A phenylalanine in a loop near the C-terminus marks this site on cytokinin riboside 5'-monophosphate phosphoribohydrolase from Legionellaceae. The binder is a nanobody that covers this ring with its framework and CDR2, while CDR3 reaches the neighboring helices. All structures and outcomes here are computed, and none has been tested experimentally.

Target sequence: MKTVCVYLGAQFGNDNEYSDAAILLGKKIAADGFTLVYGGSSLGMMGLLANTVKEYGGRVVGIITNHLIAQEKPLKIIDELHIVDSMQQRKAMMQKISDMFVVMPGGLGTLEEAIETWNAIKIGELIKPIGFLNIKGYFDGLFSFVNSCEHAGFLSNKVTNIPISRANVQLLWNEMLDNYKVANATFVSEL

Starting nanobody: QVQLQESGGGLVQAGGSLRLSCAASGRTDSILAMGWFRQAPGKEREFVAAIKLSNDKTKYVDSVKGRFTISRDNSKNTVYLEMNSLKPEDTAVYYCGAIALDSDPDGTYRFYLYWGQGTQVTVSS

Predicted complex (target, then binder):
């Protein structure tokens, strides 16, 4: 079973481009036979993405904490819902069961998930690709700051250049698939 | 670039033991995991064993569990496959593989999969 974890916001944002990208990404996930792994919420972009994957015949796995169930009301259409006791357990399970990671625009929770996964790849704990869907340059400020960390000597060029970043959904998805196929060689997918 | 060289293959009687080695050279600091695959004549290449270099976590195909052990030296440049209780069904060409995180020409880092040339293991009745 091939899986993609998508980190994204529980809001819609201020531009239809965010929603349009989520719909297109959801279609590609379903069309290419990937299972979506995400935070389990019915809210905003999270709900839109999951509904799109299901609408186009894909499978959806949600991972949510007990304390967020009442607030975010998991989608009933989720094929497999995992309820965990902490945000740390939620992120660990998302990292463990997913073959690759796509980051869409979102808030602090999205950034936390993205940075934790990026760091796990940096230290060799995950041999799985991460990509940013950089719609409207949403992540330019983040990348600029990470480059400043490199310039100041706190990060290597290798680390700062781990993520794939594209504004176009099709381009990102194709590059992610290429890197996934190498990373999903049998001997690393179960480590 | 990463280069892999297998050694230690040969002919052994059923019930015997062999130790395969895979020496890595080149950009060995980029290697994240190494492993072994095998291919018998007329069959598809199958996974045998792997080790993650960050924490020495291992994985084995079910048919070799308890008989084969993957390990590495402290330098992290060589991995071993200790093969015990060998069966005729273990006869195959054994390939060493490595996955590395390395730069492509545009400066982005990608995963690359490298293979050795293979070493023949033959288990006679």
């Amino acid at each position: 079973m091939k899986t993609v974890c998508v980190y994204l916001g529980a809001q819609f944002g201020n531009d239809n481009e965010y929603s349009d990208a989520a719909i297109l990404l959801g279609k590609k996930i379903a069309a290419d036979g990937f299972t979506l792994v995400y935070g389990g919420s019915s809210l905003g972009m999270m709900g839109l993405l999951a509904n799109t994957v299901k609408e186009y015949g894909g499978r959806v796995v949600g991972i949510i904490t007990n304390h967020l169930i009442a607030q975010e009301k998991p989608l009933k259409i989720i094929d497999e819902l995992h309820i965990v006791d902490s945000m740390q357990q939620r992120k660990a399970m998302m990292q463990k069961i997913s073959d690759m990671f796509v980051v869409m625009p979102g808030g602090l929770g999205t950034l936390e998930e993205a940075i934790e996964t990026w760091n796990a790849i940096k230290i060799g704990e995950l041999i799985k690709p991460i990509g940013f869907l950089n719609i409207k340059g949403y992540f330019d400020g983040l990348f600029s700051f990470v480059n400043s960390c490199e310039h100041a000597g706190f990060l290597s060029n290798k680390v700062t250049n781990i993520p794939i970043s594209r504004a176009n959904v099709q381009l990102l998805w194709n590059e992610m698939l290429d890197n996934y196929k190498v990373a999903n060689a049998t001997f690393v997918s179960e480590l | 670039q990463v280069q892999l060289q297998e050694s230690g293959g040969g002919l052994v009687q059923a019930g015997g033991s062999l130790r395969l080695s895979c020496a890595a050279s080149g950009r060995t600091d980029s290697i994240l995991a190494m492993g072994w695959f095998r291919q018998a004549p007329g069959k598809e290449r199958e996974f045998v064993a792997a080790i993650k270099l960050s924490n020495d976590k291992t994985k084995y195909v079910d048919s070799v569990k308890g008989r084969f052990t993957i390990s590495r030296d402290n330098s992290k440049n060589t991995v071993y496959l200790e093969m015990n209780s060998l069966k005729p069904e273990d006869t195959a060409v054994y390939y060493c593989g490595a996955i590395a995180l390395d730069s492509d020409p545009d400066g982005t880092y990608r995963f690359y999969l490298y293979w050795g040339q293979g070493t023949q293991v033959t288990v006679s009745s």

Numbering is sequential along each chain, not an antibody scheme. Residues named from I121 upward are the target's, and lower numbers are the binder's. The starting nanobody is the initial reference.

The first variant combines N55D, L101I and R110V. In CDR2, N55 grazes target E125. In CDR3, L101 rests on K158 and I162, while R110 lies against I164 and N179 and forms a salt bridge with E175. The calculation strongly disfavors the variant and finds no reliable pose. Losing the arginine's reach and charge is a plausible cause, though the substitutions cannot be separated.

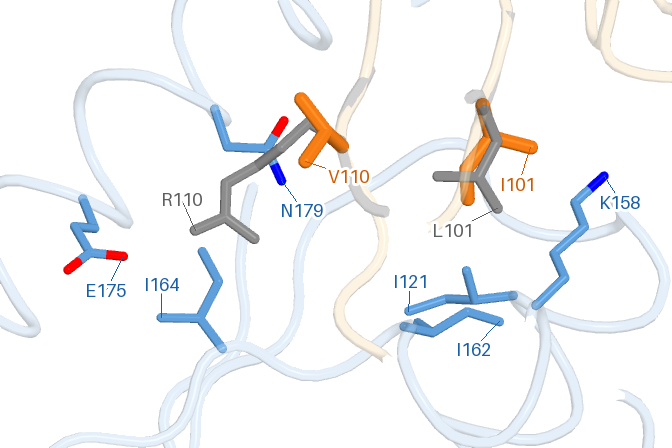
R110V and L101I laid onto the reference pose near target K158, I162, I164 and E175, with old side chains gray, new ones orange and target residues blue. Dashes in these pictures mark polar contacts in a single prediction; the text goes by what most predictions agree on, which may be fewer bonds.

Next come S30T, I51V and F111N. S30 and I51 only brush K158 and L191, respectively, whereas F111 in CDR3 sits among I127, K128, P129, N179, V182 and A183. This variant is disfavored. N111 keeps only V182, T30 has no stable contact and V51 stays marginal. A small polar amide probably fills this largely nonpolar pocket poorly.

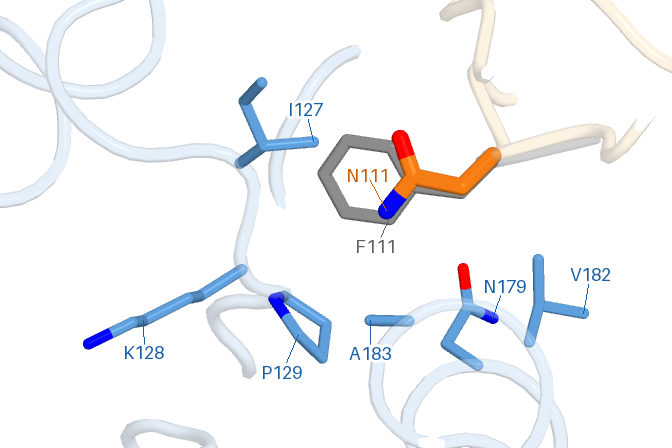
F111N among target I127, K128, P129, N179, V182 and A183.

S30T returns with G35K, N55Y and R110E. S30, G35 and N55 lie at the fringes of K158, F187 and E125, respectively, and R110 pairs with E175. The result is strongly disfavored, with no dependable pose. Glutamate at 110 would face a like charge, and lysine at 35 may crowd the framework surface.

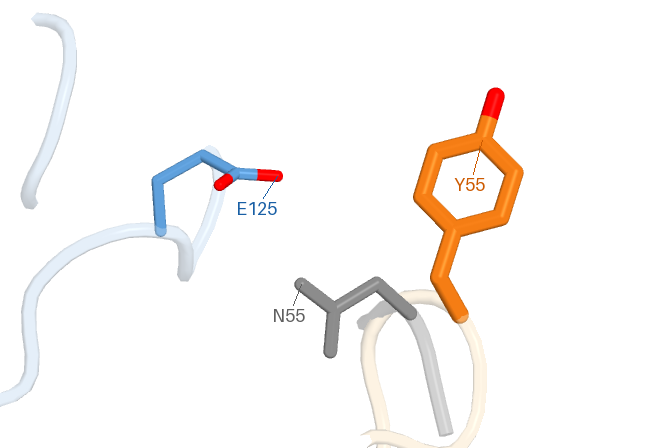
N55Y beside target E125, laid onto the reference pose.

Another variant carries T58D, I99F, G107L and Y109D. T58 skims L191 and G107 skims N161. I99 nestles against I127, V182, A183 and V188, and Y109 contacts K158 and N161, pairing backbones with the latter. The calculation strongly disfavors this set and cannot place it with confidence. A ring may be too bulky at 99, although any of the substitutions could be responsible.

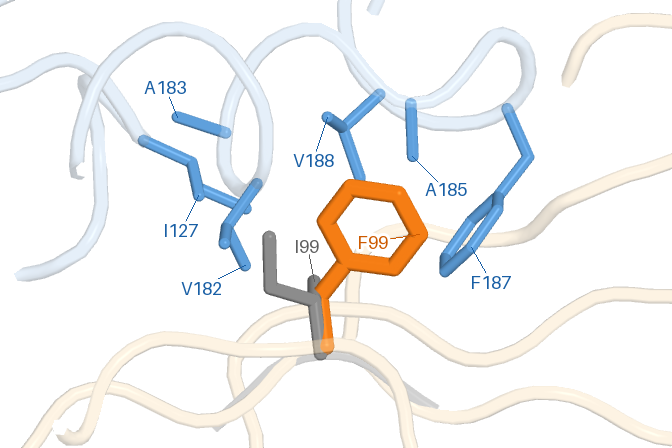
I99F laid onto the reference pose near target I127, V182, A183 and V188.

G35R, G107N and L113Q alter residues with only faint contacts, to F187, to N161, and to V182 and A185, respectively. The calculation is indifferent, and the reference stays. The pose shifts: R35 meets T186 and binder D29 hydrogen-bonds to K158, but I99 leaves I127 and V188. Gains and losses appear to cancel.

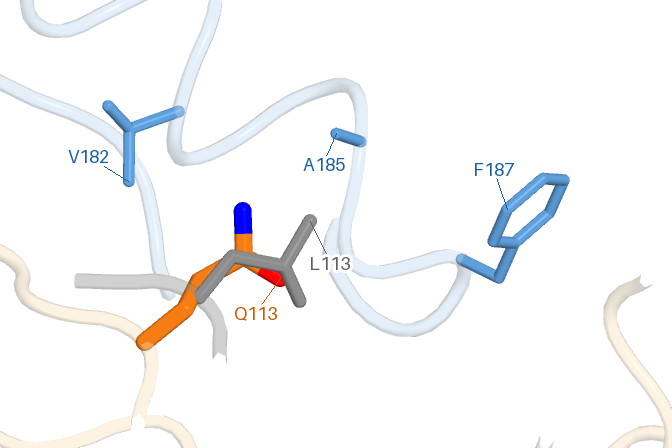
L113Q near target V182, A185 and F187.

S54V is paired with Y109T. S54 in CDR2 hydrogen-bonds to the G124 backbone, and Y109 lies along K158 and N161. The pair is favored by the calculation and becomes the reference. V54 gives up the hydrogen bond but touches both G124 and E125. T109 keeps the backbone pairing with N161, reaches I162 and bonds to the K158 backbone. Binder K52, L101 and G107 also gain hydrogen bonds, suggesting that both loops settle closer.

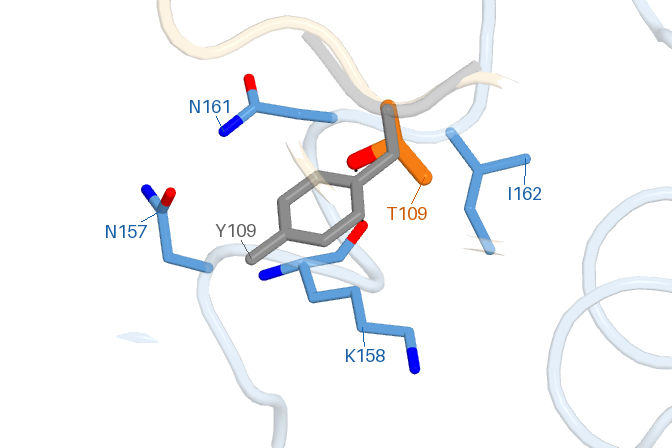
Y109T beside target N157, K158, N161 and I162.

The following variant has S103T, T109L and L113I. S103 is barely within reach of K158, T109 bonds to K158 and N161, and L113 grazes V182 and A185. It is strongly disfavored. L109 keeps the packing without those hydrogen bonds, T103 finds no lasting partner, I113 meets T186, and R110 leaves I164. In this pose, the threonine's polar contacts seem to matter.

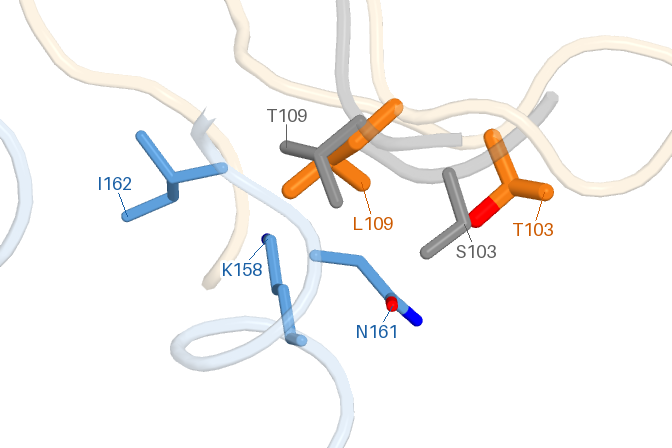
T109L and S103T near target K158, N161 and I162.

K52H, I99V and T109I are tried together. K52 bonds to the backbones of E125 and L191, I99 now touches I127 and F187, and T109 holds K158 and N161. The calculation strongly disfavors them. H52 bonds to G124 and E125 but no longer to L191, V99 adds T186, and I109 loses the threonine's hydrogen bonds. Again, a nonpolar residue left facing this helix may be costly.

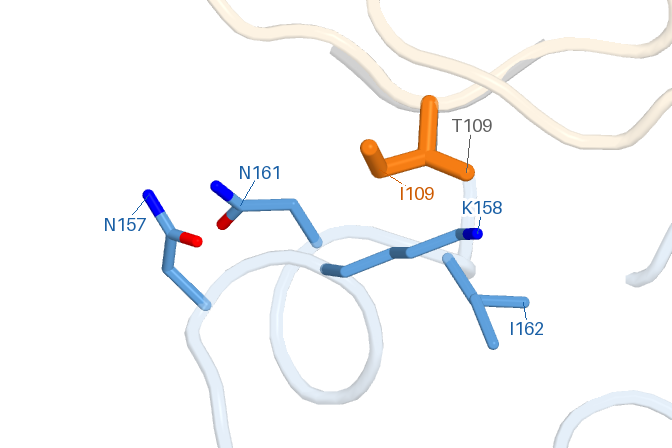
T109I beside target N157, K158, N161 and I162.

D102N and G107S are combined with S103T and T109L. D102 and S103 only skirt K158, the G107 backbone bonds to N161, and T109 holds K158 and N161. This variant is favored and replaces the reference. CDR3 rearranges, and L109 moves to D178, N179 and V182 on another helix. N102 and R110 take up hydrogen bonds to N161, T103 meets K158, and T108 engages E175 and N179. S107 has no steady contact, and the R110 salt bridge disappears. Since S103T and T109L also appeared in a disfavored variant, their value probably depends on the loop's shape.

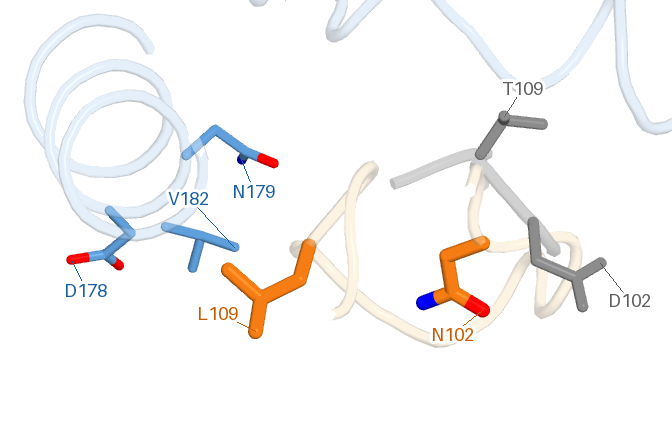
T109L and D102N with target D178, N179 and V182, the earlier binder laid onto the new pose.

N55Y, I99W and F111W each introduce a larger aromatic side chain. N55 has no stable partner, I99 contacts I127 and V188, and F111 now sits against I121, I127, K128 and P129. The combination is strongly disfavored. Y55 bonds to E125, but W99 trades V188 for F187 and W111 trades P129 for V182. Binder K59, L109 and R110 lose contacts, as though the added bulk props the interface open.

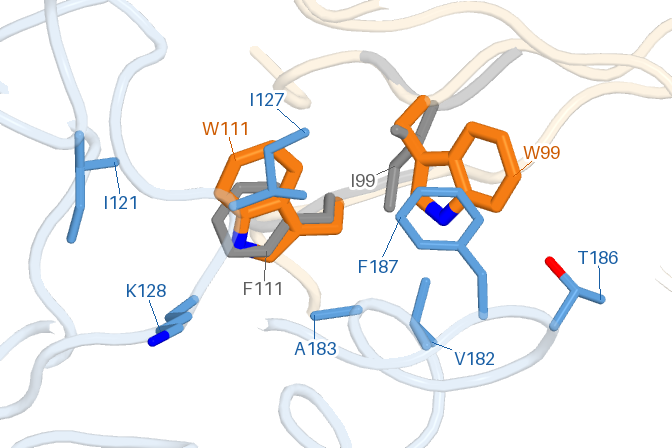
F111W and I99W among target I121, I127, K128, V182 and F187.

N55D and F111L change the same unengaged asparagine and the phenylalanine in the I127 pocket. The calculation shows no real preference, so neither is kept. D55 approaches the like charge of E125. L111 retains I127 and K128, drops I121 and P129, and gains a backbone hydrogen bond to N179. Leucine is apparently greasy enough to substitute.

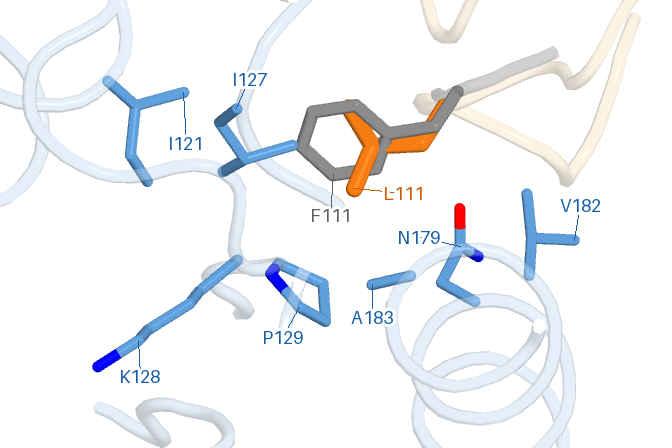
F111L near target I121, I127, K128, P129 and N179.

With G35K, G97A and F111H, the residues replaced are glycines at the edge of F187 and the pocket phenylalanine. The outcome is strongly unfavorable. K35 bonds to T186, A97 has no consistent contact, and H111 keeps only I127 and K128. Both N102 and R110 lose contacts with N161. Leucine was tolerated with similar packing, so histidine's polarity or the filled-in glycines may be the difficulty.

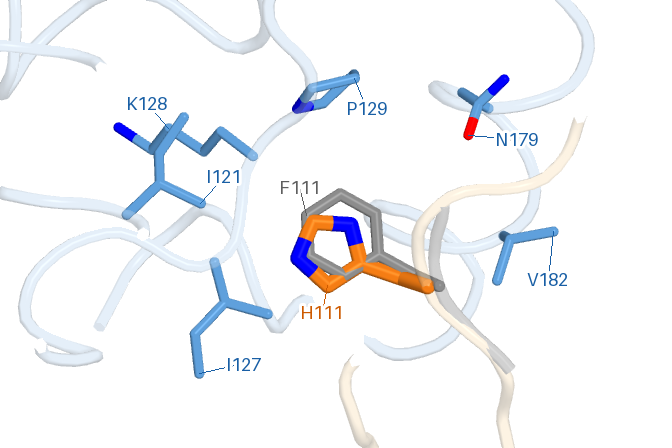
F111H near target I121, I127, K128 and P129.

S30D, Y112K and L113I follow. S30 in CDR1 brushes K158, Y112 brushes V182, and L113 rests on T186. The calculation favors this variant, which is carried forward. D30 forms a salt bridge with K158, I113 moves onto V182, and K112 remains peripheral. R110 gains a bond to the I162 backbone. The new charge pair is a likely contributor, though it is not isolated.

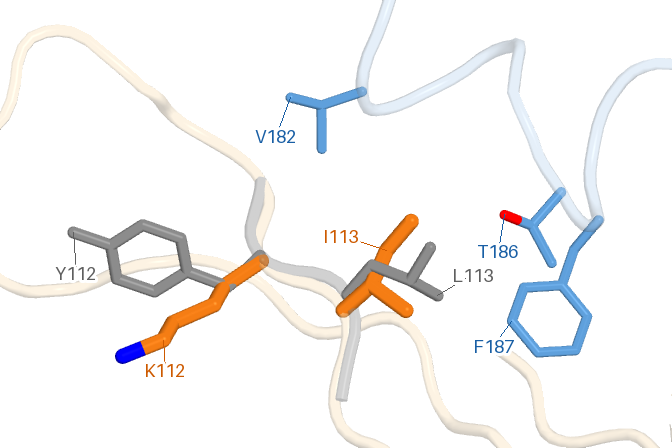
L113I and Y112K near target V182, T186 and F187.

V54A and L109Y replace a valine lying on G124 and E125 and a leucine lying on D178, N179 and V182. The variant is neither favored nor disfavored, and the reference stands. A54 keeps G124, and Y109 keeps D178 and V182. Both positions seem to allow some range of size.

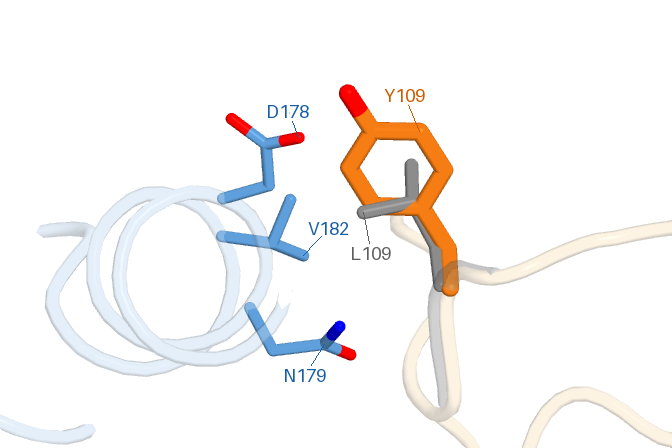
L109Y against target D178, N179 and V182.

D30M, A33G and V54K alter the aspartate paired with K158, an alanine just touching I127 and L191, and the valine on G124 and E125. This set is favored and becomes the reference. M30 lies against K158 while binder D29 takes over the salt bridge. K54 extends across I123, G124 and E125, where its charge may suit the glutamate. G33 hardly touches V188 but may make room, as K52 now reaches that residue and F47 contacts F187.

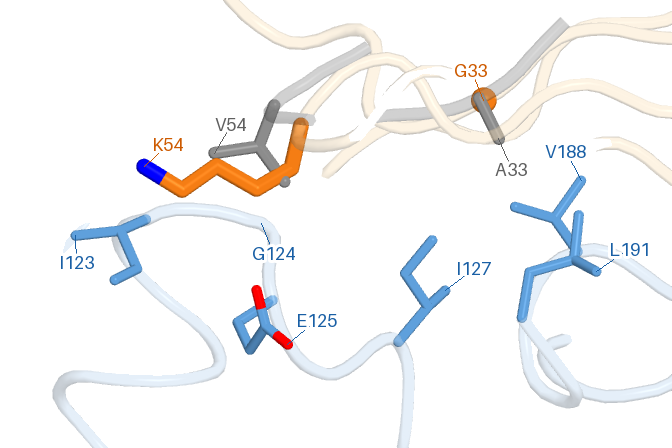
V54K and A33G near target I123, G124, E125, I127, V188 and L191.

That variant is the overall best, strongly favored over the start and with a confidently predicted interface. It carries S30M, A33G, S54K, D102N, S103T, G107S, Y109L, Y112K and L113I.

Final sequence: QVQLQESGGGLVQAGGSLRLSCAASGRTDMILGMGWFRQAPGKEREFVAAIKLKNDKTKYVDSVKGRFTISRDNSKNTVYLEMNSLKPEDTAVYYCGAIALNTDPDSTLRFKIYWGQGTQVTVSS

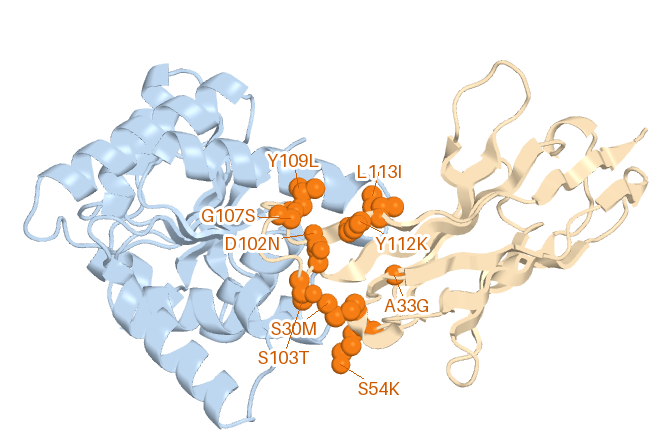
The final complex, with the target pale blue, the binder pale orange and side chains that differ from the start as orange spheres.

The predictions favor a nonpolar center with polar contacts around it. Binder F37 and F47 cover target F187, L32 and I99 meet I127, and phenylalanine at 111, or possibly leucine, fills the pocket by I127 and K128. At the rim, they favor an acidic CDR1 residue near K158 and lysines at 52, 54 and 59 toward E125, L191 and E190. In CDR3, N102, T108 and R110 supply hydrogen bonds to N161 and N179. Position 109 suits threonine when facing K158, and leucine or tyrosine when facing V182.

The calculation argues against replacing I99 or R110, putting a polar residue or tryptophan at 111, and placing lysine at 35. Each of these cautions rests on variants with several substitutions.